Student: What is the target, and where does the nanobody sit?

Tutor: It is HypA/HybF from Bacillales, a protein that helps deliver nickel to hydrogenase. The site is a largely helical, partly hydrophobic surface near its N-terminus.

Student: Here is the target: MHEVSLIYEVLVHVEQASRQEGMDKVTTIKLTIGNQMMVMPEALQFAFDTLRKEPAAEAELKWEIVEGNDFYIDYIEGEEASD

And the starting nanobody: QVQLQESGGGLVQAGGSLRLSCAASGSISSSDFLGWYRQAPGKQREFVAISSDGGTASAGSVKGRFTISRDNAKNTVYLQMNSLEPEDTAVYYCNVFRNFVDYWGQGTQVTVSA

A model of the two together, with the target as the first chain:
């Protein structure tokens, strides 16, 4: 399942980025998705909801569709670890 | 390793209903993603519905008409198709995603006549 594989990769990168940025909790993940990637939004959202875990267990997934075959994380938002 | 066998396809008039079944040769795990895809002549294979342990989702084009379900005791996945339209004519494929591997059935033909 294409969307499930993509979400696994997204979550790995989000975990790595959250550690690098000192985030305890990721609140938003924004993707850019090429329309030639053949990604079905309903399947993508379902995979995310099923697989998400800490630090992104409560994160909102958002995306923008663009022309082409790109797929990447635009940004993440989160809460910093306690000082 | 999972082997999948679809059944229940056939010829039906528009407005009719069919129920597709997909028998798996081994136990279906709670960590598996189960799905139905379809491919019409001259088109790319497209997503129809997906199920996991906690729920289901479906493509917008079939929402409210098609329902995926599972019977874990029988290792079987179902697709209930209601209010069929000629545009639903396709070969329907059962899918299991496990440990980064997709397993596919051979497909079952659904033909919806006007």
């Amino acid at each position: 399942m294409h969307e499930v594989s993509l979400i696994y990769e997204v979550l790995v990168h989000v975990e790595q980025a959250s550690r690098q940025e000192g985030m305890d909790k990721v609140t938003t993940i924004k993707l850019t998705i090429g329309n030639q990637m053949m990604v079905m939004p309903e399947a993508l959202q379902f995979a995310f909801d099923t697989l998400r875990k800490e630090p992104a267990a409560e994160a909102e997934l958002k995306w923008e569709i663009v022309e082409g075959n790109d797929f990447y994380i635009d940004y993440i938002e989160g809460e910093e670890a306690s000082d | 390793q999972v082997q999948l066998q679809e059944s229940g396809g056939g010829l039906v008039q528009a407005g009719g209903s069919l129920r597709l079944s997909c028998a798996a040769s081994g136990s279906i795990s709670s960590s598996d993603f189960l799905g139905w895809y379809r491919q019409a002549p001259g088109k790319q294979r497209e997503f129809v519905a997906i199920s996991s342990d906690g729920g289901t989702a479906s493509a917008g084009s079939v929402k409210g008409r098609f329902t995926i379900s599972r019977d874990n005791a029988k290792n079987t996945v179902y697709l209930q198709m209601n209010s069929l339209e000629p545009e639903d004519t396709a070969v329907y494929y059962c899918n299991v995603f496990r440990n980064f591997v997709d397993y596919w059935g051979q497909g079952t033909q659904v033909t919806v006549s006007a």

Tutor: Numbering is sequential along each chain, not by antibody convention. All structures and binding outcomes here are predictions from modelling, not measurements.

Student: Substitutions are all in the nanobody. What does the first trial, G55->R, do?

Tutor: It is predicted to improve binding. In CDR2, glycine only grazes target F46, whereas arginine lies against that ring and hydrogen-bonds to target T50. Its long stem and polar tip plausibly suit this mixed surface. This design becomes the incumbent, the best so far and the base for further substitutions.

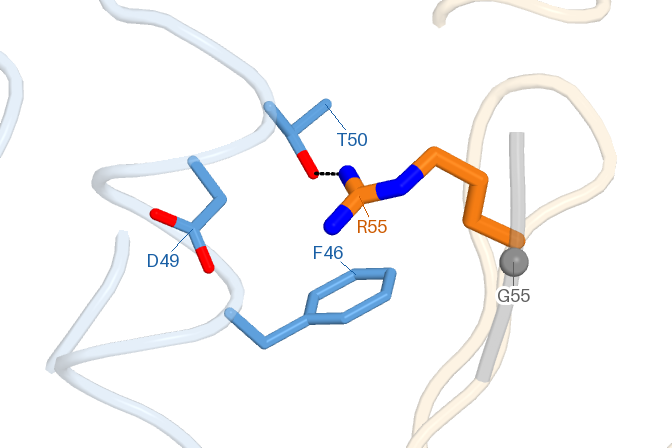
G55->R near target F46, D49 and T50, with the old side chain gray, the new one orange and target residues blue. The close-ups each come from a single predicted structure, whose polar contacts are dashed; the text follows the consensus of the predictions, so the two can differ.

Student: What about F100->Y in CDR3?

Tutor: Predicted binding is about the same. Either ring rests against target Y8, and the added hydroxyl brings no evident benefit. F100 stays.

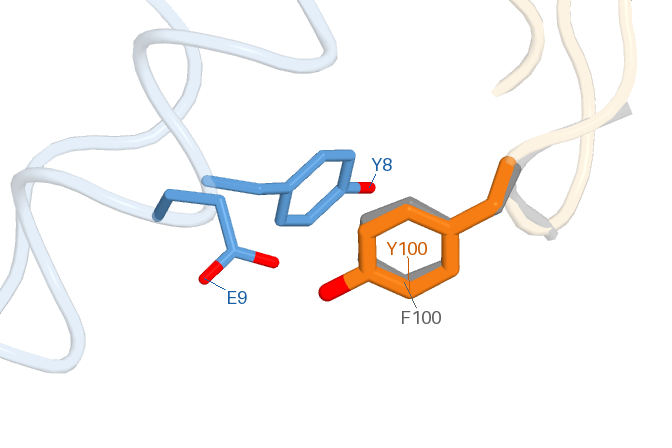
F100->Y beside target Y8 and E9.

Student: And A59->I in CDR2?

Tutor: Computed binding holds level. Alanine brushes target E42; isoleucine reaches target M40, but binder F97 loses target Y8. The gain and loss may cancel, and the incumbent stands.

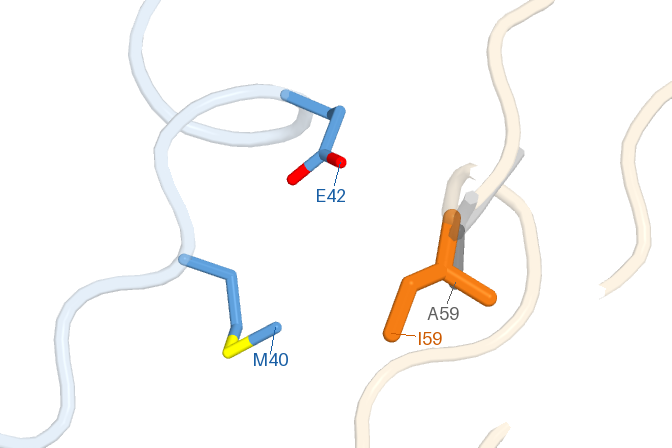
A59->I with target M40 and E42.

Student: What happens with F100->G?

Tutor: Predicted binding is stronger, and G100 is carried forward. Most contact between this position and target Y8 disappears, and binder F97 leaves target M1. However, binder F33 gains target A47, while binder Y37 and D102 form hydrogen bonds to target E3 and S5 respectively. Removing the ring may let the nanobody settle differently.

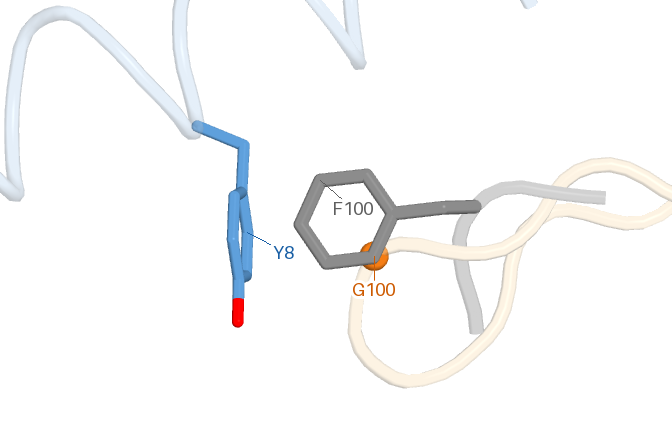
F100->G next to target Y8.

Student: How does F33->L + A57->K fare?

Tutor: Predicted binding is essentially unchanged, so neither is adopted. In CDR1, leucine gives up target M1 but keeps V4, F46, A47, T50 and L51. In CDR2, lysine retains alanine's contact with target F46 and adds E42.

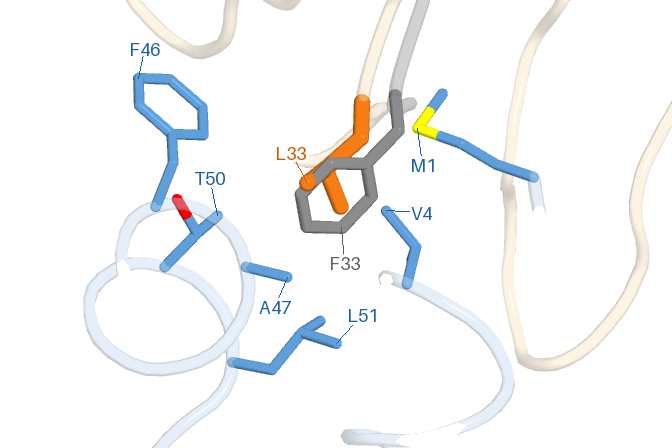
F33->L among target M1, V4, F46, A47, T50 and L51.

Student: And S52->F + R55->G + G100->F?

Tutor: Computed binding goes down sharply, and the incumbent remains. No reliable complex emerges, so the new contacts are unknown. Both earlier gains are reversed, and a large ring replaces the serine against target F46. Crowding is possible, but the causes cannot be separated.

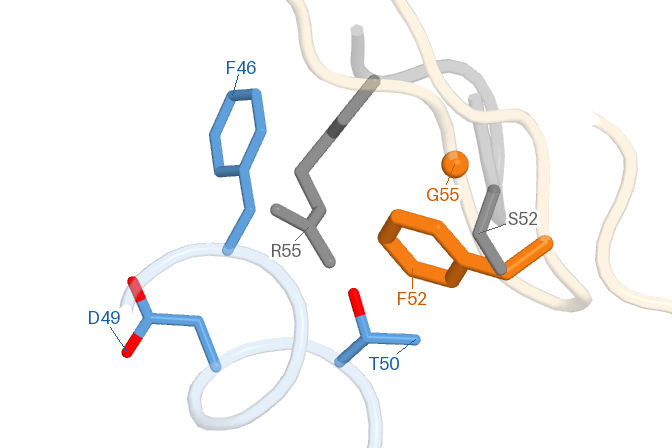
S52->F + R55->G near target F46, D49 and T50.

Student: What about G35->S + S52->G + G100->T?

Tutor: This set is predicted to impair binding severely and is dropped. S35 in CDR1 trades a faint touch on target M1 for a hydrogen bond to H2, and T100 meets target Y8. But G52 only skims target F46 and T50, and binder F97 loses Y8. Those losses may outweigh the gains, though no substitution is isolated.

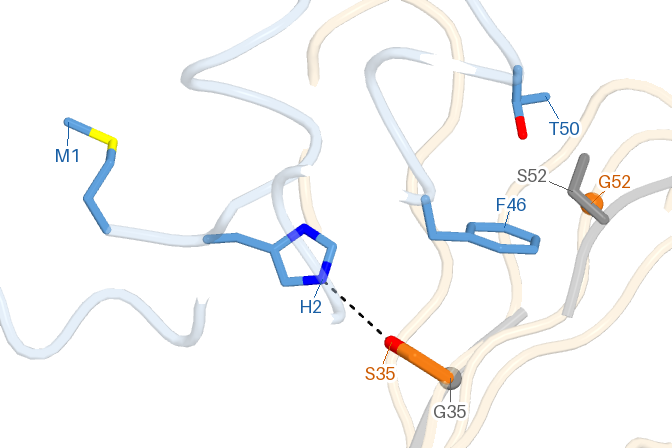
S52->G + G35->S with target M1, H2, F46 and T50.

Student: What does I50->L do in CDR2?

Tutor: Predicted binding hardly moves, so I50 stays. Leucine keeps target F46 and exchanges M1 for V4 and A43. Binder Y37 and D102 also shift from target M1 to H2, suggesting an alternative, equally good fit.

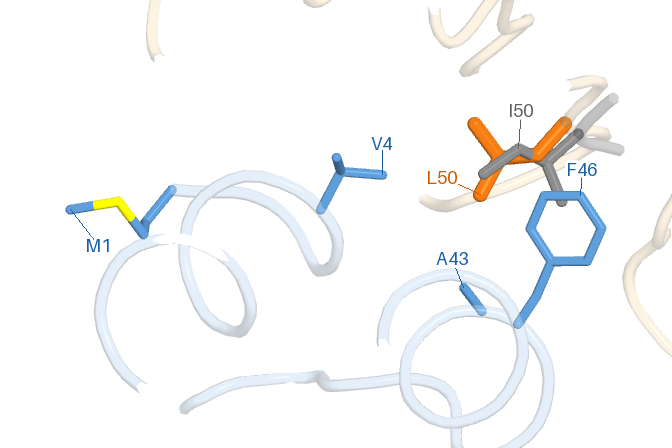
I50->L among target M1, V4, A43 and F46.

Student: And D53->G + T56->I?

Tutor: Computed binding is similar, and the incumbent holds. Both are peripheral CDR2 positions: 53 loses a marginal contact with target T50, and 56 grazes target F46 either way.

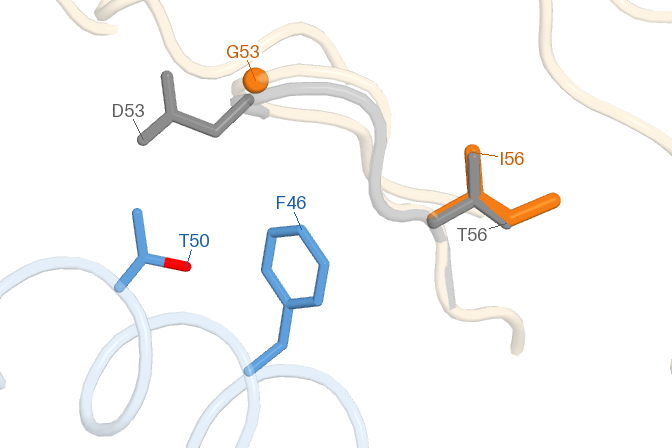
T56->I + D53->G near target F46 and T50.

Student: What comes of F33->L + I50->L + S52->A?

Tutor: The combination is predicted to boost binding and becomes the incumbent. L33 releases target M1 and L51, with binder F97 picking up L51. L50 swaps target M1 for A43, and A52 touches target T50 as well as F46. Binder Y37 moves its hydrogen bond from target E3 to H2, which binder D102 also bonds. Compact nonpolar side chains may fit this helix better together; S52->A is never tested alone, so it cannot take the credit.

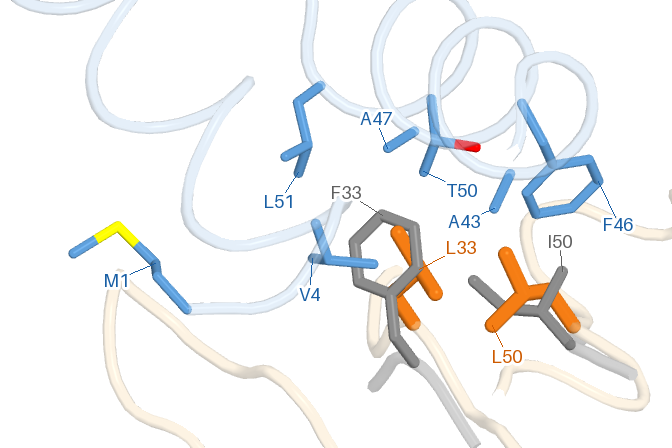
F33->L + I50->L amid target M1, V4, A43, F46, A47, T50 and L51.

Student: How about A52->N + R55->H?

Tutor: The design is less likely to bind, by the model, and is set aside. N52 keeps alanine's partners, target F46 and T50, but H55 lacks arginine's hydrogen bond to T50, and binder L33 loses target A47. Histidine's shorter reach or asparagine's polarity could be responsible.

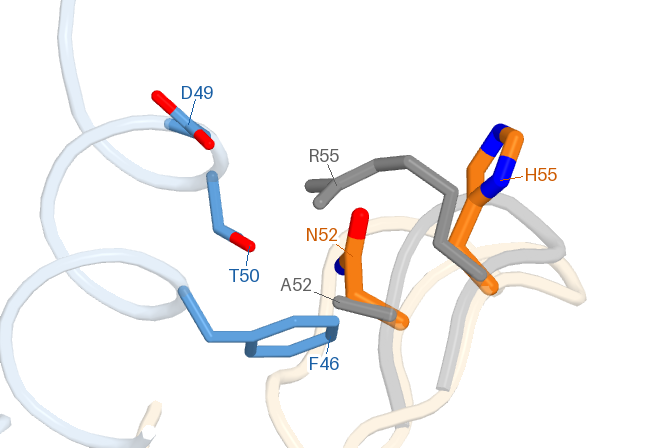
A52->N + R55->H by target F46, D49 and T50.

Student: And L50->I + G100->N?

Tutor: Predicted binding is weaker, so the incumbent stays. N100 hydrogen-bonds to target Y8, and I50 returns from target A43 to M1. Meanwhile binder L33 loses target A47 and binder A52 loses T50. Looser packing along that helix may cost more than new hydrogen bonds supply.

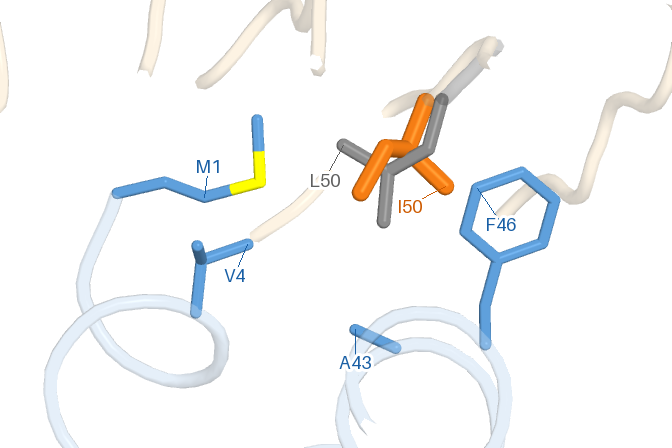
L50->I among target M1, V4, A43 and F46.

Student: What about L50->I + A52->F + A57->P?

Tutor: Computed binding falls steeply, and none is kept. All three positions previously contact target F46, and now the nanobody has no dependable placement. The ring might crowd the helix, or proline might distort CDR2.

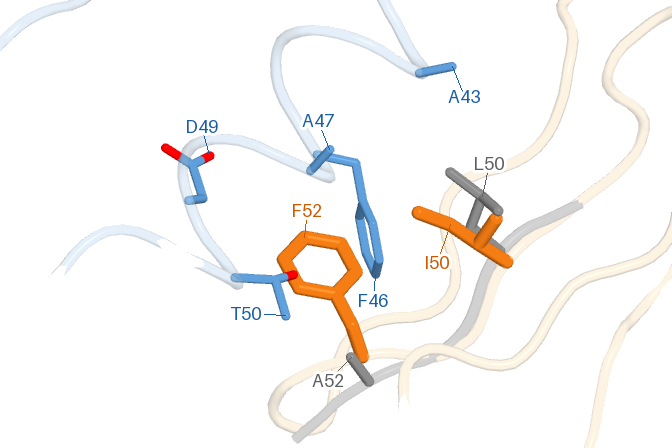
A52->F + L50->I, overlaid on the incumbent's pose, with target A43, F46, A47, D49 and T50.

Student: What does F97->Q do in CDR3?

Tutor: It is predicted to diminish binding greatly, so F97 remains. Phenylalanine spans target V4, Y8 and L51, while glutamine retains only V4. Binder D102 also loses its hydrogen bond to target H2. A flexible amide seems a poor replacement for a broad nonpolar ring here.

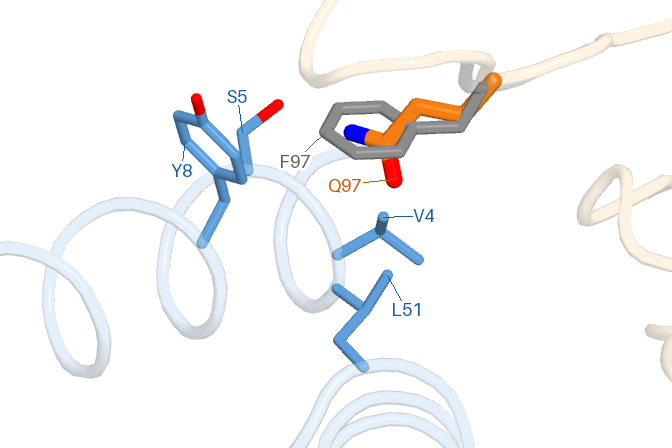
F97->Q with target V4, S5, Y8 and L51.

Student: And L33->R?

Tutor: Predicted binding is far weaker, and L33 stays. Leucine nestles among target V4, F46, A47 and T50; with arginine, no trustworthy arrangement appears. Burying a long, charged side chain in that mostly nonpolar patch is probably costly.

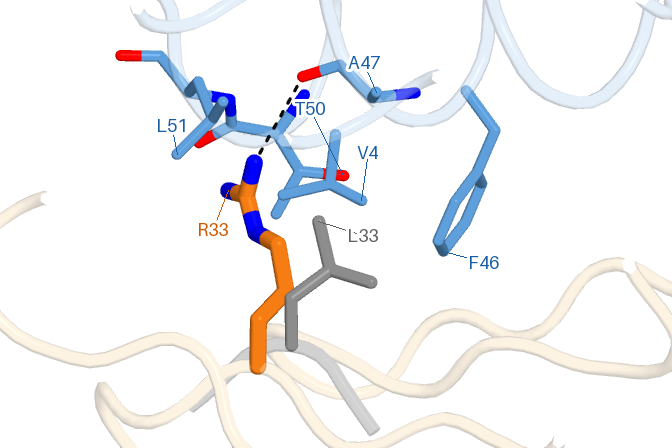
L33->R among target V4, F46, A47, T50 and L51.

Student: How does N99->S fare in CDR3?

Tutor: Computed binding is little changed. Both side chains make only glancing contact with target Y8, so little seems at stake. N99 is retained.

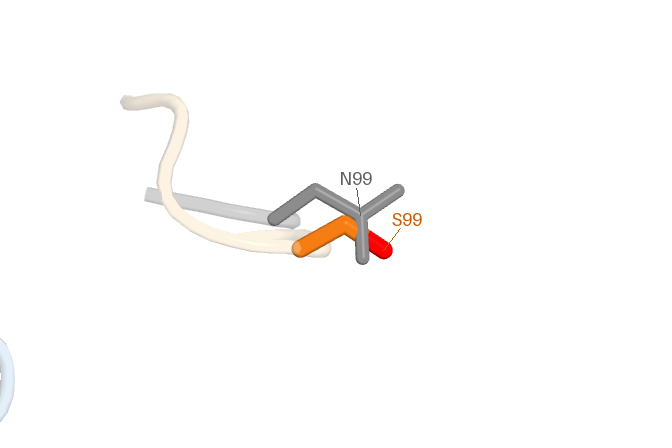
N99->S, with no target residue close enough to draw.

Student: What about L50->F?

Tutor: The design is much less likely to bind, by the model, so L50 stays. Phenylalanine keeps target A43 and F46 and adds V4, so the contacts do not explain the drop. Since leucine and isoleucine are both tolerated, the ring may be too bulky.

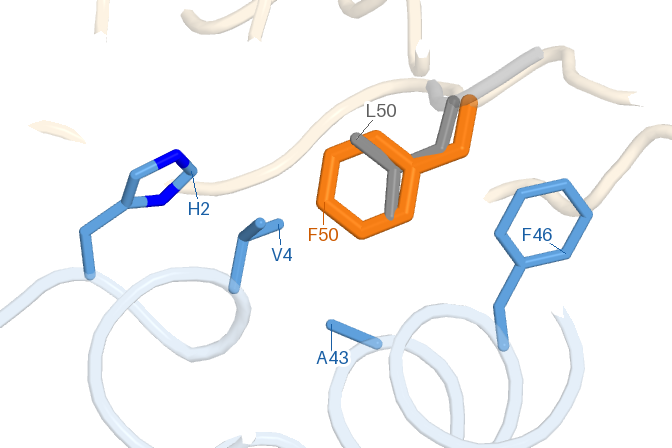
L50->F with target H2, V4, A43 and F46.

Student: And A57->K + D102->T?

Tutor: Computed binding goes up, and both are carried forward. K57 adds target E42 to F46, plausibly with favorable charge pairing. In CDR3, T102 keeps aspartate's hydrogen bond to target S5 and stays against H2 without bonding to it. Binder Y37 switches its hydrogen bond back to target E3, binder Q44 gains target M38, and binder L33 loses F46. Lysine's earlier pairing gave no predicted gain, and neither substitution is isolated here.

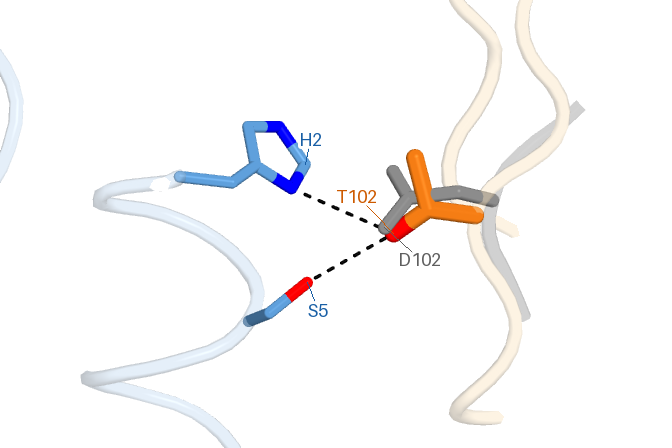
D102->T beside target H2 and S5.

Student: Which design is best overall?

Tutor: That last one, with far stronger predicted binding than the start and a confidently modelled interface. It carries F33->L + I50->L + S52->A + G55->R + A57->K + F100->G + D102->T.

Its sequence is: QVQLQESGGGLVQAGGSLRLSCAASGSISSSDLLGWYRQAPGKQREFVALSADGRTKSAGSVKGRFTISRDNAKNTVYLQMNSLEPEDTAVYYCNVFRNGVTYWGQGTQVTVSA

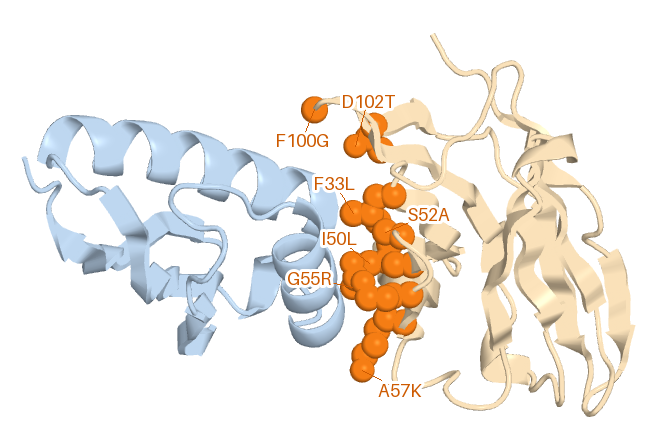
The whole final complex, target pale blue and binder pale orange, with side chains that differ from the start as orange spheres.

Student: What does this target want from a binder?

Tutor: The predictions favor a closely fitted nonpolar core. Binder F97 covers target V4, Y8 and L51, while L33, L50 and a small A52 fit along the helix bearing target F46. Framework F47, never varied, covers target M40, E42 and A43.

Around that core, they favor binder R55 reaching target T50 and glycine at 100. The best design also pairs binder K57 with target E42, and binder Y37 and T102 with the target's N-terminal residues.

They disfavor arginine at binder position 33, glutamine at 97 and phenylalanine at 50. Phenylalanine at 52 is also suspect, though seen only in combinations. Extra contacts alone do not ensure stronger predicted binding: size and polarity need to suit the spot.